Fitting a nanobody to the helices and loops of an acyl carrier protein

The site on this acyl carrier protein from Phyllobacteriaceae poses a mixed chemical problem. Aliphatic side chains on its helices lie beside acidic residues and loops with exposed backbone. A binder has to cover the greasy surface without stranding the polar groups around it.

Target: MNAIDNARRIVAEATHTPLDQLPEEAGVDTLESWDSIAHVNIILAVEEASQTQLTPEAIVSIVSVRTIAEILDGKTGSND

Starting nanobody: QVQLQESGGGLVQAGGSLRLSCAASGSGYVILDTGWYRQAPGKEREQVAGILFSGRTNYADSVKGRFTISRDNDTVYLQMNSLKPEDTAVYYCAAVAWNYRLREGATRYWGQGTQVTVSS

Here is the predicted structure of the unmutated complex.
């Protein structure tokens, strides 16, 4: 499963949004269902999928399906 | 812990204005949604205005056009114009905050409240 599809699934579950409504530009600005609770759940799901703890900088960068996918693509970002 | 400190309450005549402020403090937290609630004696606490982390605002029907919520970093304001006696209540600042160090779920925090009294 590629990083975009994985990011779309994370957002879909957290926002209760069907996958077909989640293009890569879907984000905080376009989804009213992406509220504060969904946002925290998205961050936690990204940490689970990447098997890492995100830095404060990475957390701030999570604003869309695309930015989540960029984090997942860079999941080799070792904690070393 | 997030701490919320309200100020700006007081006594004002009907038709007057007040501006409430709420300063949030704490480390290791992301402040997400913020808002103002009020509780009159014998009534349930109700939300008067909210500002989501996205920047979108919402208002109770009873205050639309008279109250304006705004946020500057960790300070939230409520501008109250054309005040009516029925606006008399204790006003509470609220914030949803997430502790990114503990990675637990987000929690709603409350200030201690500030009294607003509108005389006729």
């Amino acid at each position: 499963m590629n990083a975009i599809d994985n990011a779309r699934r994370i957002v879909a579950e957290a926002t209760h949004t069907p996958l077909d409504q989640l293009p890569e530009e879907a984000g905080v600005d376009t989804l009213e269902s992406w509220d504060s609770i969904a946002h925290v759940n998205i961050i936690l799901a990204v940490e689970e999928a990447s098997q890492t703890q995100l830095t404060p900088e990475a957390i701030v960068s999570i604003v869309s399906v695309r930015t989540i996918a960029e984090i997942l693509d860079g999941k080799t970002g070792s904690n070393d | 812990q997030v701490q919320l400190q309200e100020s700006g309450g007081g006594l004002v005549q009907a038709g007057g204005s007040l501006r409430l402020s709420c300063a949030a403090s704490g480390s290791g937290y992301v402040i997400l949604d913020t808002g103002w609630y009020r509780q009159a004696p014998g009534k349930e606490r109700e939300q008067v205005a909210g500002i989501l982390f996205s920047g979108r605002t919402n208002y109770a029907d009873s205050v639309k056009g008279r109250f304006t919520i705004s946020r500057d970093n960790d300070t939230v304001y409520l501008q109250m114009n054309s005040l009516k006696p029925e606006d008399t209540a204790v006003y509470y600042c609220a914030a949803v905050a997430w502790n990114y160090r503990l990675r637990e779920g987000a929690t709603r925090y409350w200030g201690q409240g500030t009294q607003v009294t509108v005389s006729s």

Residues are numbered sequentially along each chain, not by an antibody scheme. All structures and effects on binding are computed predictions, not measurements. Each candidate is one replacement in the parent, the best design so far, and is ranked against it.

At the start, the nanobody's CDR1 meets target Ser36, and CDR2 lies against target Val28, Glu32, Ser36 and His39. In CDR3, Trp98 covers target Val40, Ile43 and Leu44, with Tyr100 and Arg103 making further contacts.

Y100K, in CDR3, ranks lower than the starting design. The tyrosine rests on target Pro56 and Ile59, whereas the lysine candidate cannot be placed reliably. A flexible, charged chain is probably a poor substitute for a ring on this nonpolar patch, though there are no dependable new contacts to confirm it.

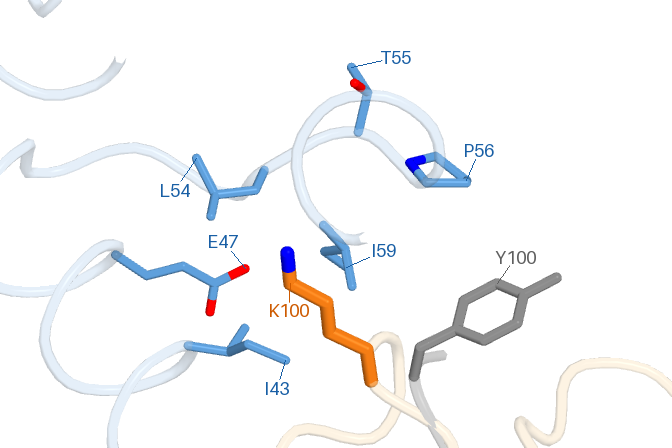
Y100K laid onto the parent's pose near target Pro56 and Ile59, with the old side chain in gray, the new one in orange and target residues in blue. Dashes in these pictures mark polar contacts in a single prediction; the text goes by what most predictions agree on, which may be fewer bonds.

R103Y, also in CDR3, ranks lower. Arginine lies against target Glu47 and Gln53 and forms a salt bridge with Glu47, which tyrosine cannot do. The missing charge pair is a plausible cause, but this candidate's docking is too uncertain to read.

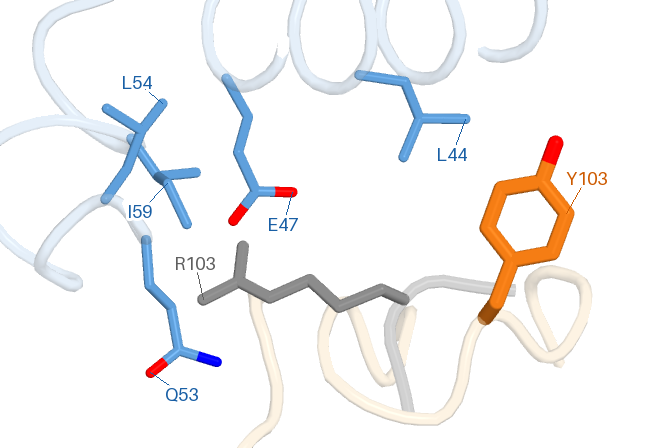
R103Y near target Leu44, Glu47 and Gln53.

D33E, in CDR1, ranks far higher and becomes the parent. Both acids hydrogen-bond to target Ser36, so the differences lie elsewhere. Binder Val30 gains target Pro56 and Ile59, and binder Leu52 gains target Ser36, while binder Leu32 leaves Ser36 and binder Phe53 leaves target Val28. The extra methylene may let the nanobody settle differently while keeping its hydrogen bond.

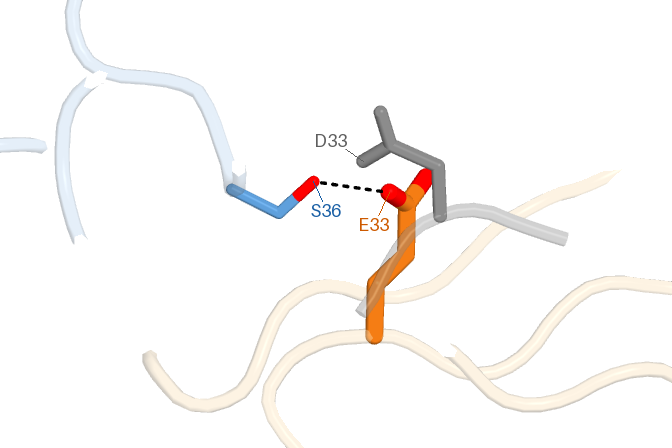
D33E beside target Ser36.

With S54R, in CDR2, the candidate ranks far lower. Serine touches target Val28. Arginine keeps that contact, reaches target Val63 and forms a salt bridge with target Asp29, but binder Leu52 comes off target Ser36. An exposed salt bridge may be worth too little to pay for disturbing the neighboring packing.

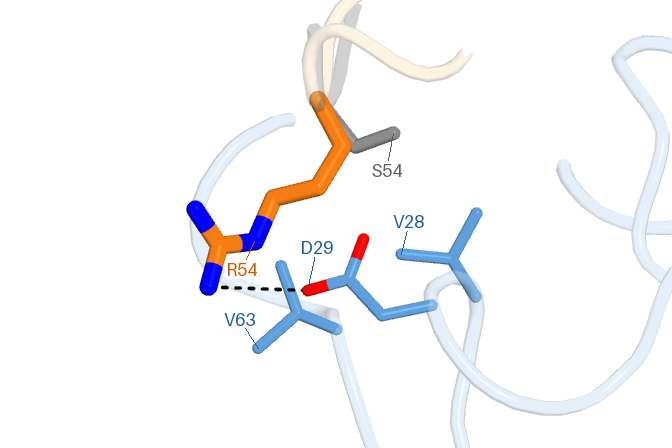
S54R among target Val28, Asp29 and Val63.

F53L, in CDR2, also ranks far lower. Phenylalanine spans target His39 and Val60, while leucine sits on His39 and Val28 in a shifted pose. Despite some new contacts, binder Val30 loses target Pro56 and Ile59, and binder Leu52 loses target Ser36. The broad, flat ring seems to set the position of the loops around it.

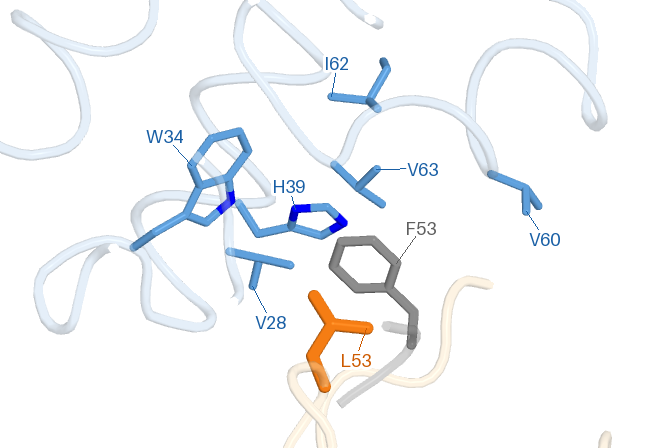
F53L with target Val28, His39 and Val60.

Reversing a CDR2 charge with R56E sends the ranking far lower. In the parent, arginine hydrogen-bonds to the target backbone at Val28, Leu31, Glu32 and Trp34. Glutamate merely rests against target Val28 and Asp29, and binder Leu52 again loses target Ser36. A carboxylate cannot donate hydrogen bonds to backbone carbonyls, and it is probably repelled by this acidic loop.

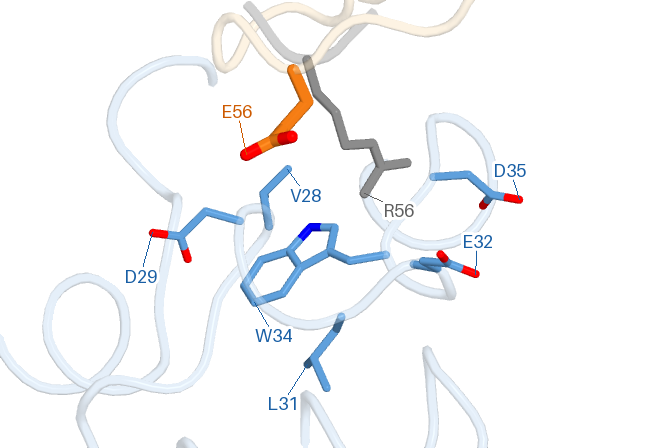
R56E beside the target stretch from Val28 to Asp35.

V30F, in CDR1, ranks far lower. Valine fits against target Pro56 and Ile59, but phenylalanine lies on target His39 instead. Binder Leu32 gains contacts, while binder Leu52, Phe53 and Arg56 each give one up. The ring appears too large for the valine's place, and the cost spreads into CDR2.

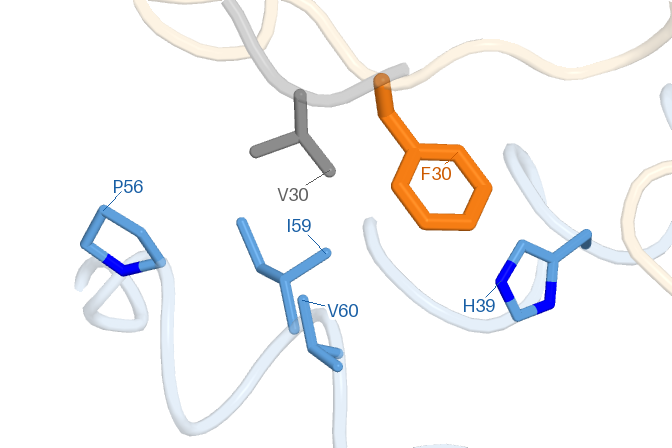
V30F near target His39, Pro56 and Ile59.

R103Y, now made in the Glu33 parent, ranks far lower. Here the CDR3 arginine has both its salt bridge to target Glu47 and a hydrogen bond to the backbone of target Leu54. Tyrosine trades these for contact with target Leu44. The pose moves, pulling binder Val30 off target Pro56 and Ile59 and binder Glu33 off target Ser36. Together, the two tyrosine candidates suggest that arginine anchors this end of the interface.

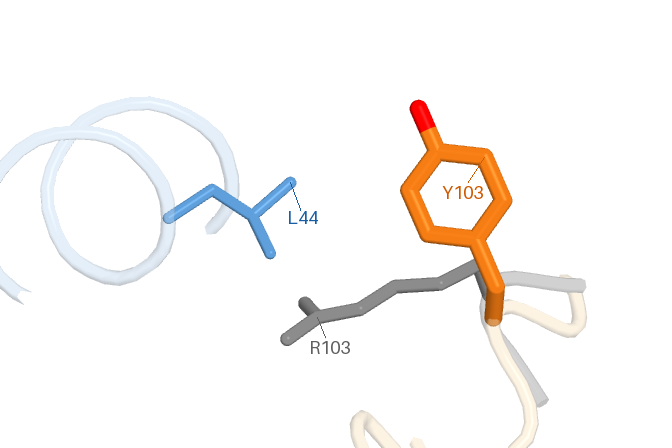
R103Y near target Leu44, with the parent laid onto the new pose.

The CDR2 replacement L52S ranks far lower. Leucine lies against target Asp35 and Ser36, while serine finds no lasting partner. The nanobody shifts, again losing the Val30 packing and the Glu33 hydrogen bond. Although these target residues are polar, they seem to need a sizable side chain resting on them.

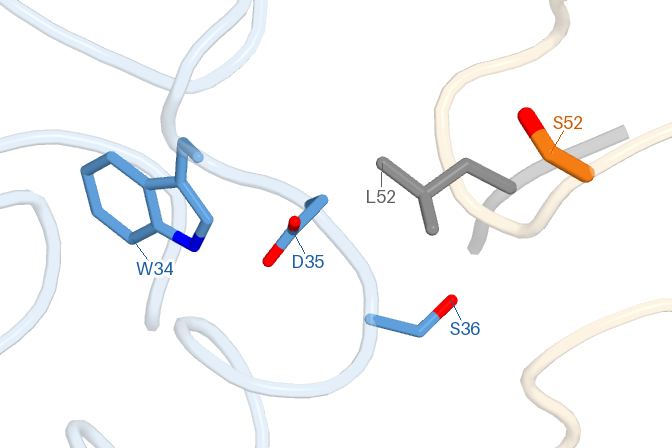
L52S by target Trp34, Asp35 and Ser36.

L52F ranks higher and is carried forward with Glu33. Phenylalanine retains target Asp35 and Ser36 and extends to target Val28 and Trp34. Binder Leu32 returns to Ser36, though binder Arg56 gives up its backbone hydrogen bond to target Glu32. The larger nonpolar face probably fills space that leucine leaves open.

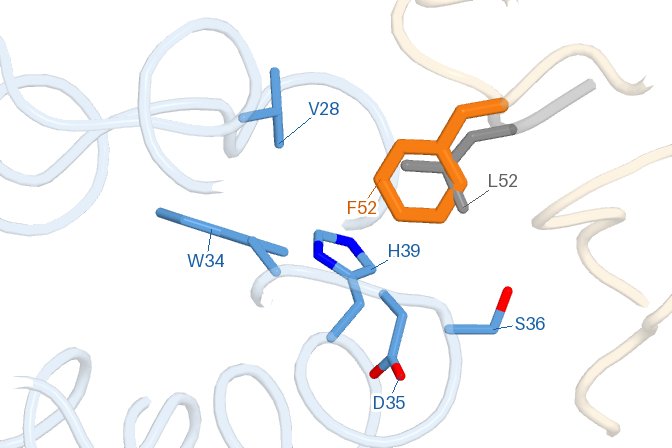
L52F among target Val28, Trp34, Asp35 and Ser36.

S54Y, in CDR2, ranks lower than this new parent. Tyrosine keeps the serine's contact with target Val28 and adds a hydrogen bond to the backbone of target Trp34. However, binder Phe52 loses Val28, and binder Leu32 moves from target Ser36 to His39. The two rings may compete for the same surface.

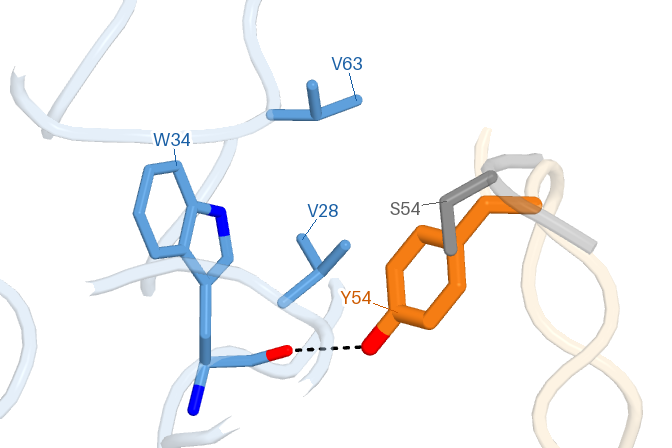
S54Y near target Val28 and Trp34.

At the same position, S54I ranks far lower. Isoleucine touches target Val28 just as serine does, and binder Leu32 again moves from target Ser36 to His39. Such small changes do not explain the size of the drop. A branched side chain without a hydroxyl may suit the shape of CDR2 poorly.

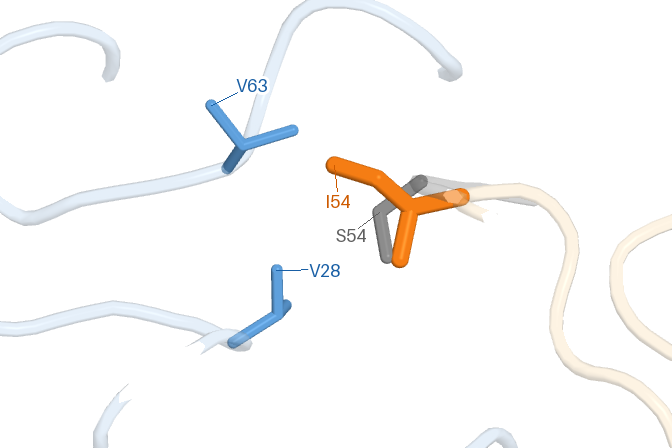
S54I near target Val28 and Val63.

For F53M, in CDR2, the ranking is far lower. The ring in this parent touches target His39, Val60 and Val63, and methionine keeps only His39 and Val60. As with leucine, being hydrophobic is not enough, which suggests that the rigid aromatic shape matters.

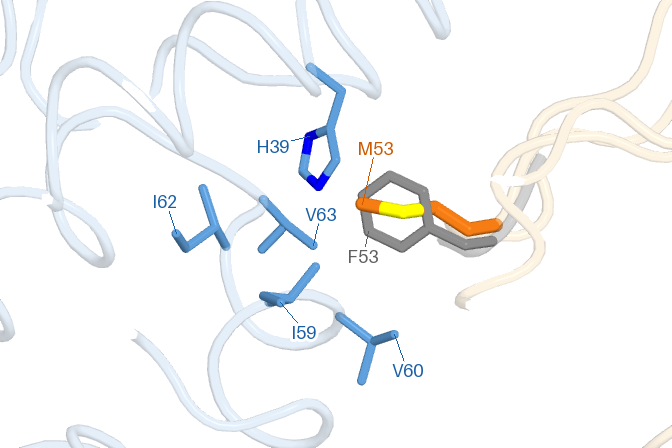
F53M with target His39, Val60 and Val63.

E33Q, in CDR1, ranks far lower. Glutamate hydrogen-bonds to target Ser36, whereas glutamine, of nearly the same size, only grazes it. A charged carboxylate is a stronger acceptor than an amide. Taken with the aspartate of the starting design, this suggests that the position needs both charge and reach.

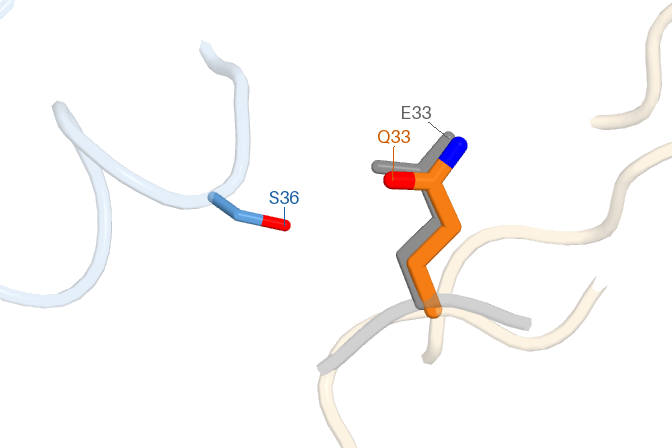
E33Q beside target Ser36.

L32V, next door in CDR1, ranks lower. Valine keeps the leucine's contact with target Ser36 and adds target His39. Binder Phe52 also gains His39 and binder Ala106 gains target Val40, while binder Ser54 loses target Val28. The contacts offer no clear reason for the decline, and a longer list of them evidently need not mean a better predicted fit.

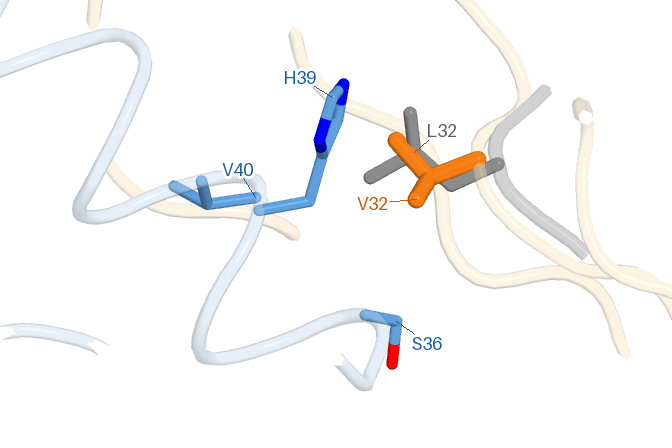
L32V near target Ser36, His39 and Val40.

A106P, in CDR3, ranks higher, so proline joins Glu33 and Phe52 in the parent. Alanine hardly reaches target Val40, while proline sits against both Ile37 and Val40. Binder Arg56 gains packing on target Val28, and binder Arg103 loses its backbone hydrogen bond to target Leu54. The proline ring likely helps by covering nonpolar helix surface, and it may also stiffen CDR3.

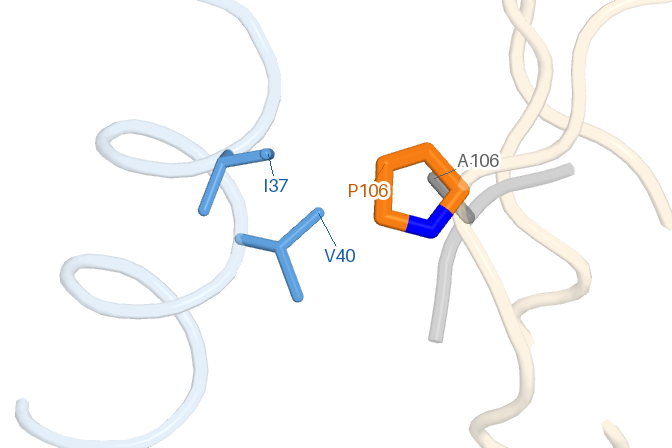
A106P by target Ile37 and Val40.

S54G, in CDR2, ranks far lower. Without the serine side chain, little contact with target Val28 remains at this position. Binder Phe53 moves from target Val60 to Val28, binder Arg56 loses its packing on Val28, and binder Val30 loses target Pro56. Glycine may loosen the loop. Since larger replacements also rank lower, serine seems to offer a particular combination of size and polarity.

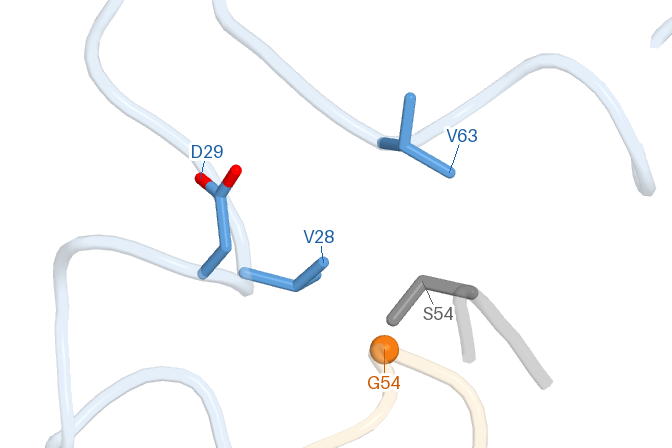
S54G near target Val28, Asp29 and Val63.

With L32T, in CDR1, the design ranks far lower. Threonine keeps the leucine's contact with target Ser36 and adds a hydrogen bond to it. Yet binder Val30 loses target Pro56, binder Phe53 slips from target Val60 to Val28, and binder Arg56 trades packing on Val28 for target Glu32. Threonine and valine are both short and branched near the backbone, so leucine's shape may better preserve the spacing of the loops.

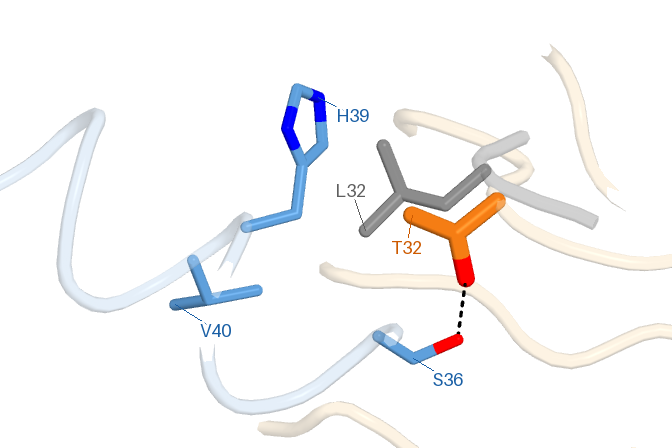
L32T near target Ser36, His39 and Val40.

F52H, in CDR2, ranks far lower. Of the phenylalanine's contacts with target Val28, Trp34, Asp35 and Ser36, histidine keeps only Val28. Binder Arg56 also loses its packing on Val28 and its hydrogen bonds to the backbone of target Leu31 and Trp34. The smaller, more polar ring apparently neither fills the space nor supports the arginine.

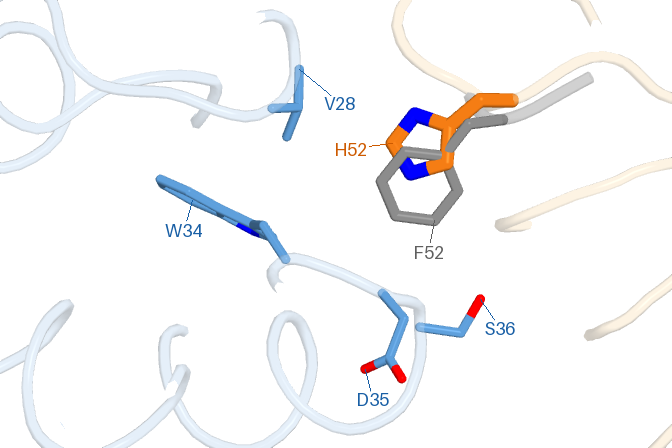
F52H among target Val28, Trp34, Asp35 and Ser36.

The best design is D33E+L52F+A106P, which ranks far higher than the start and has a confidently predicted interface.

Final nanobody: QVQLQESGGGLVQAGGSLRLSCAASGSGYVILETGWYRQAPGKEREQVAGIFFSGRTNYADSVKGRFTISRDNDTVYLQMNSLKPEDTAVYYCAAVAWNYRLREGPTRYWGQGTQVTVSS

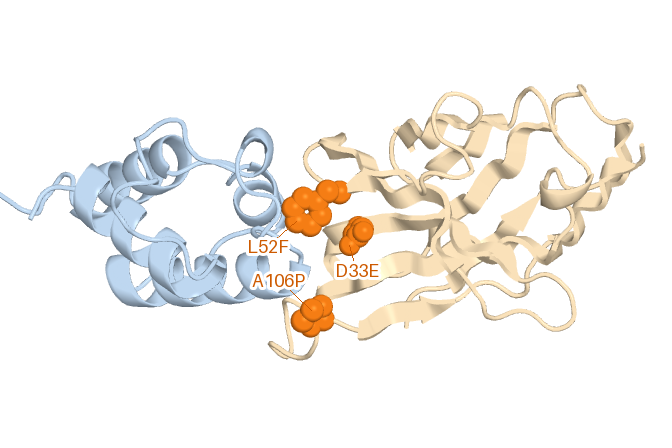
The final complex, with the target in pale blue, the nanobody in pale orange and the side chains from D33E+L52F+A106P as orange spheres.

The predictions favor closely fitted nonpolar side chains over the target's helices. Binder Val30 suits target Pro56 and Ile59, binder Tyr100 rests on Pro56, and binder Pro106 covers target Ile37 and Val40. Binder Trp98 lies across target Val40, Ile43, Leu44 and Ile59, though it is never replaced, so its importance is inferred from contacts alone. In CDR2, phenylalanine is preferred at both 52 and 53, the first over target Val28 and Trp34 to Ser36, the second over target His39 and Val60.

Around this packing, the predictions favor an arginine at each side: binder Arg56 to donate hydrogen bonds to the backbone of target Val28, Leu31 and Trp34, and binder Arg103 to pair with target Glu47. Near target Ser36 they prefer leucine at binder position 32 and glutamate at 33, although the glutamate's hydrogen bond, seen in earlier parents, is not among the final model's contacts. Serine at binder position 54, against target Val28, outranks every alternative tried.

The changes to avoid, on these predictions, are a bulky ring at binder position 30, a short branched residue at 32, a neutral amide at 33, a small or polar residue at 52, an aliphatic chain at 53, an acid at 56, lysine at 100 and tyrosine at 103. A new hydrogen bond or salt bridge is not expected to improve binding here if it displaces the packing around it.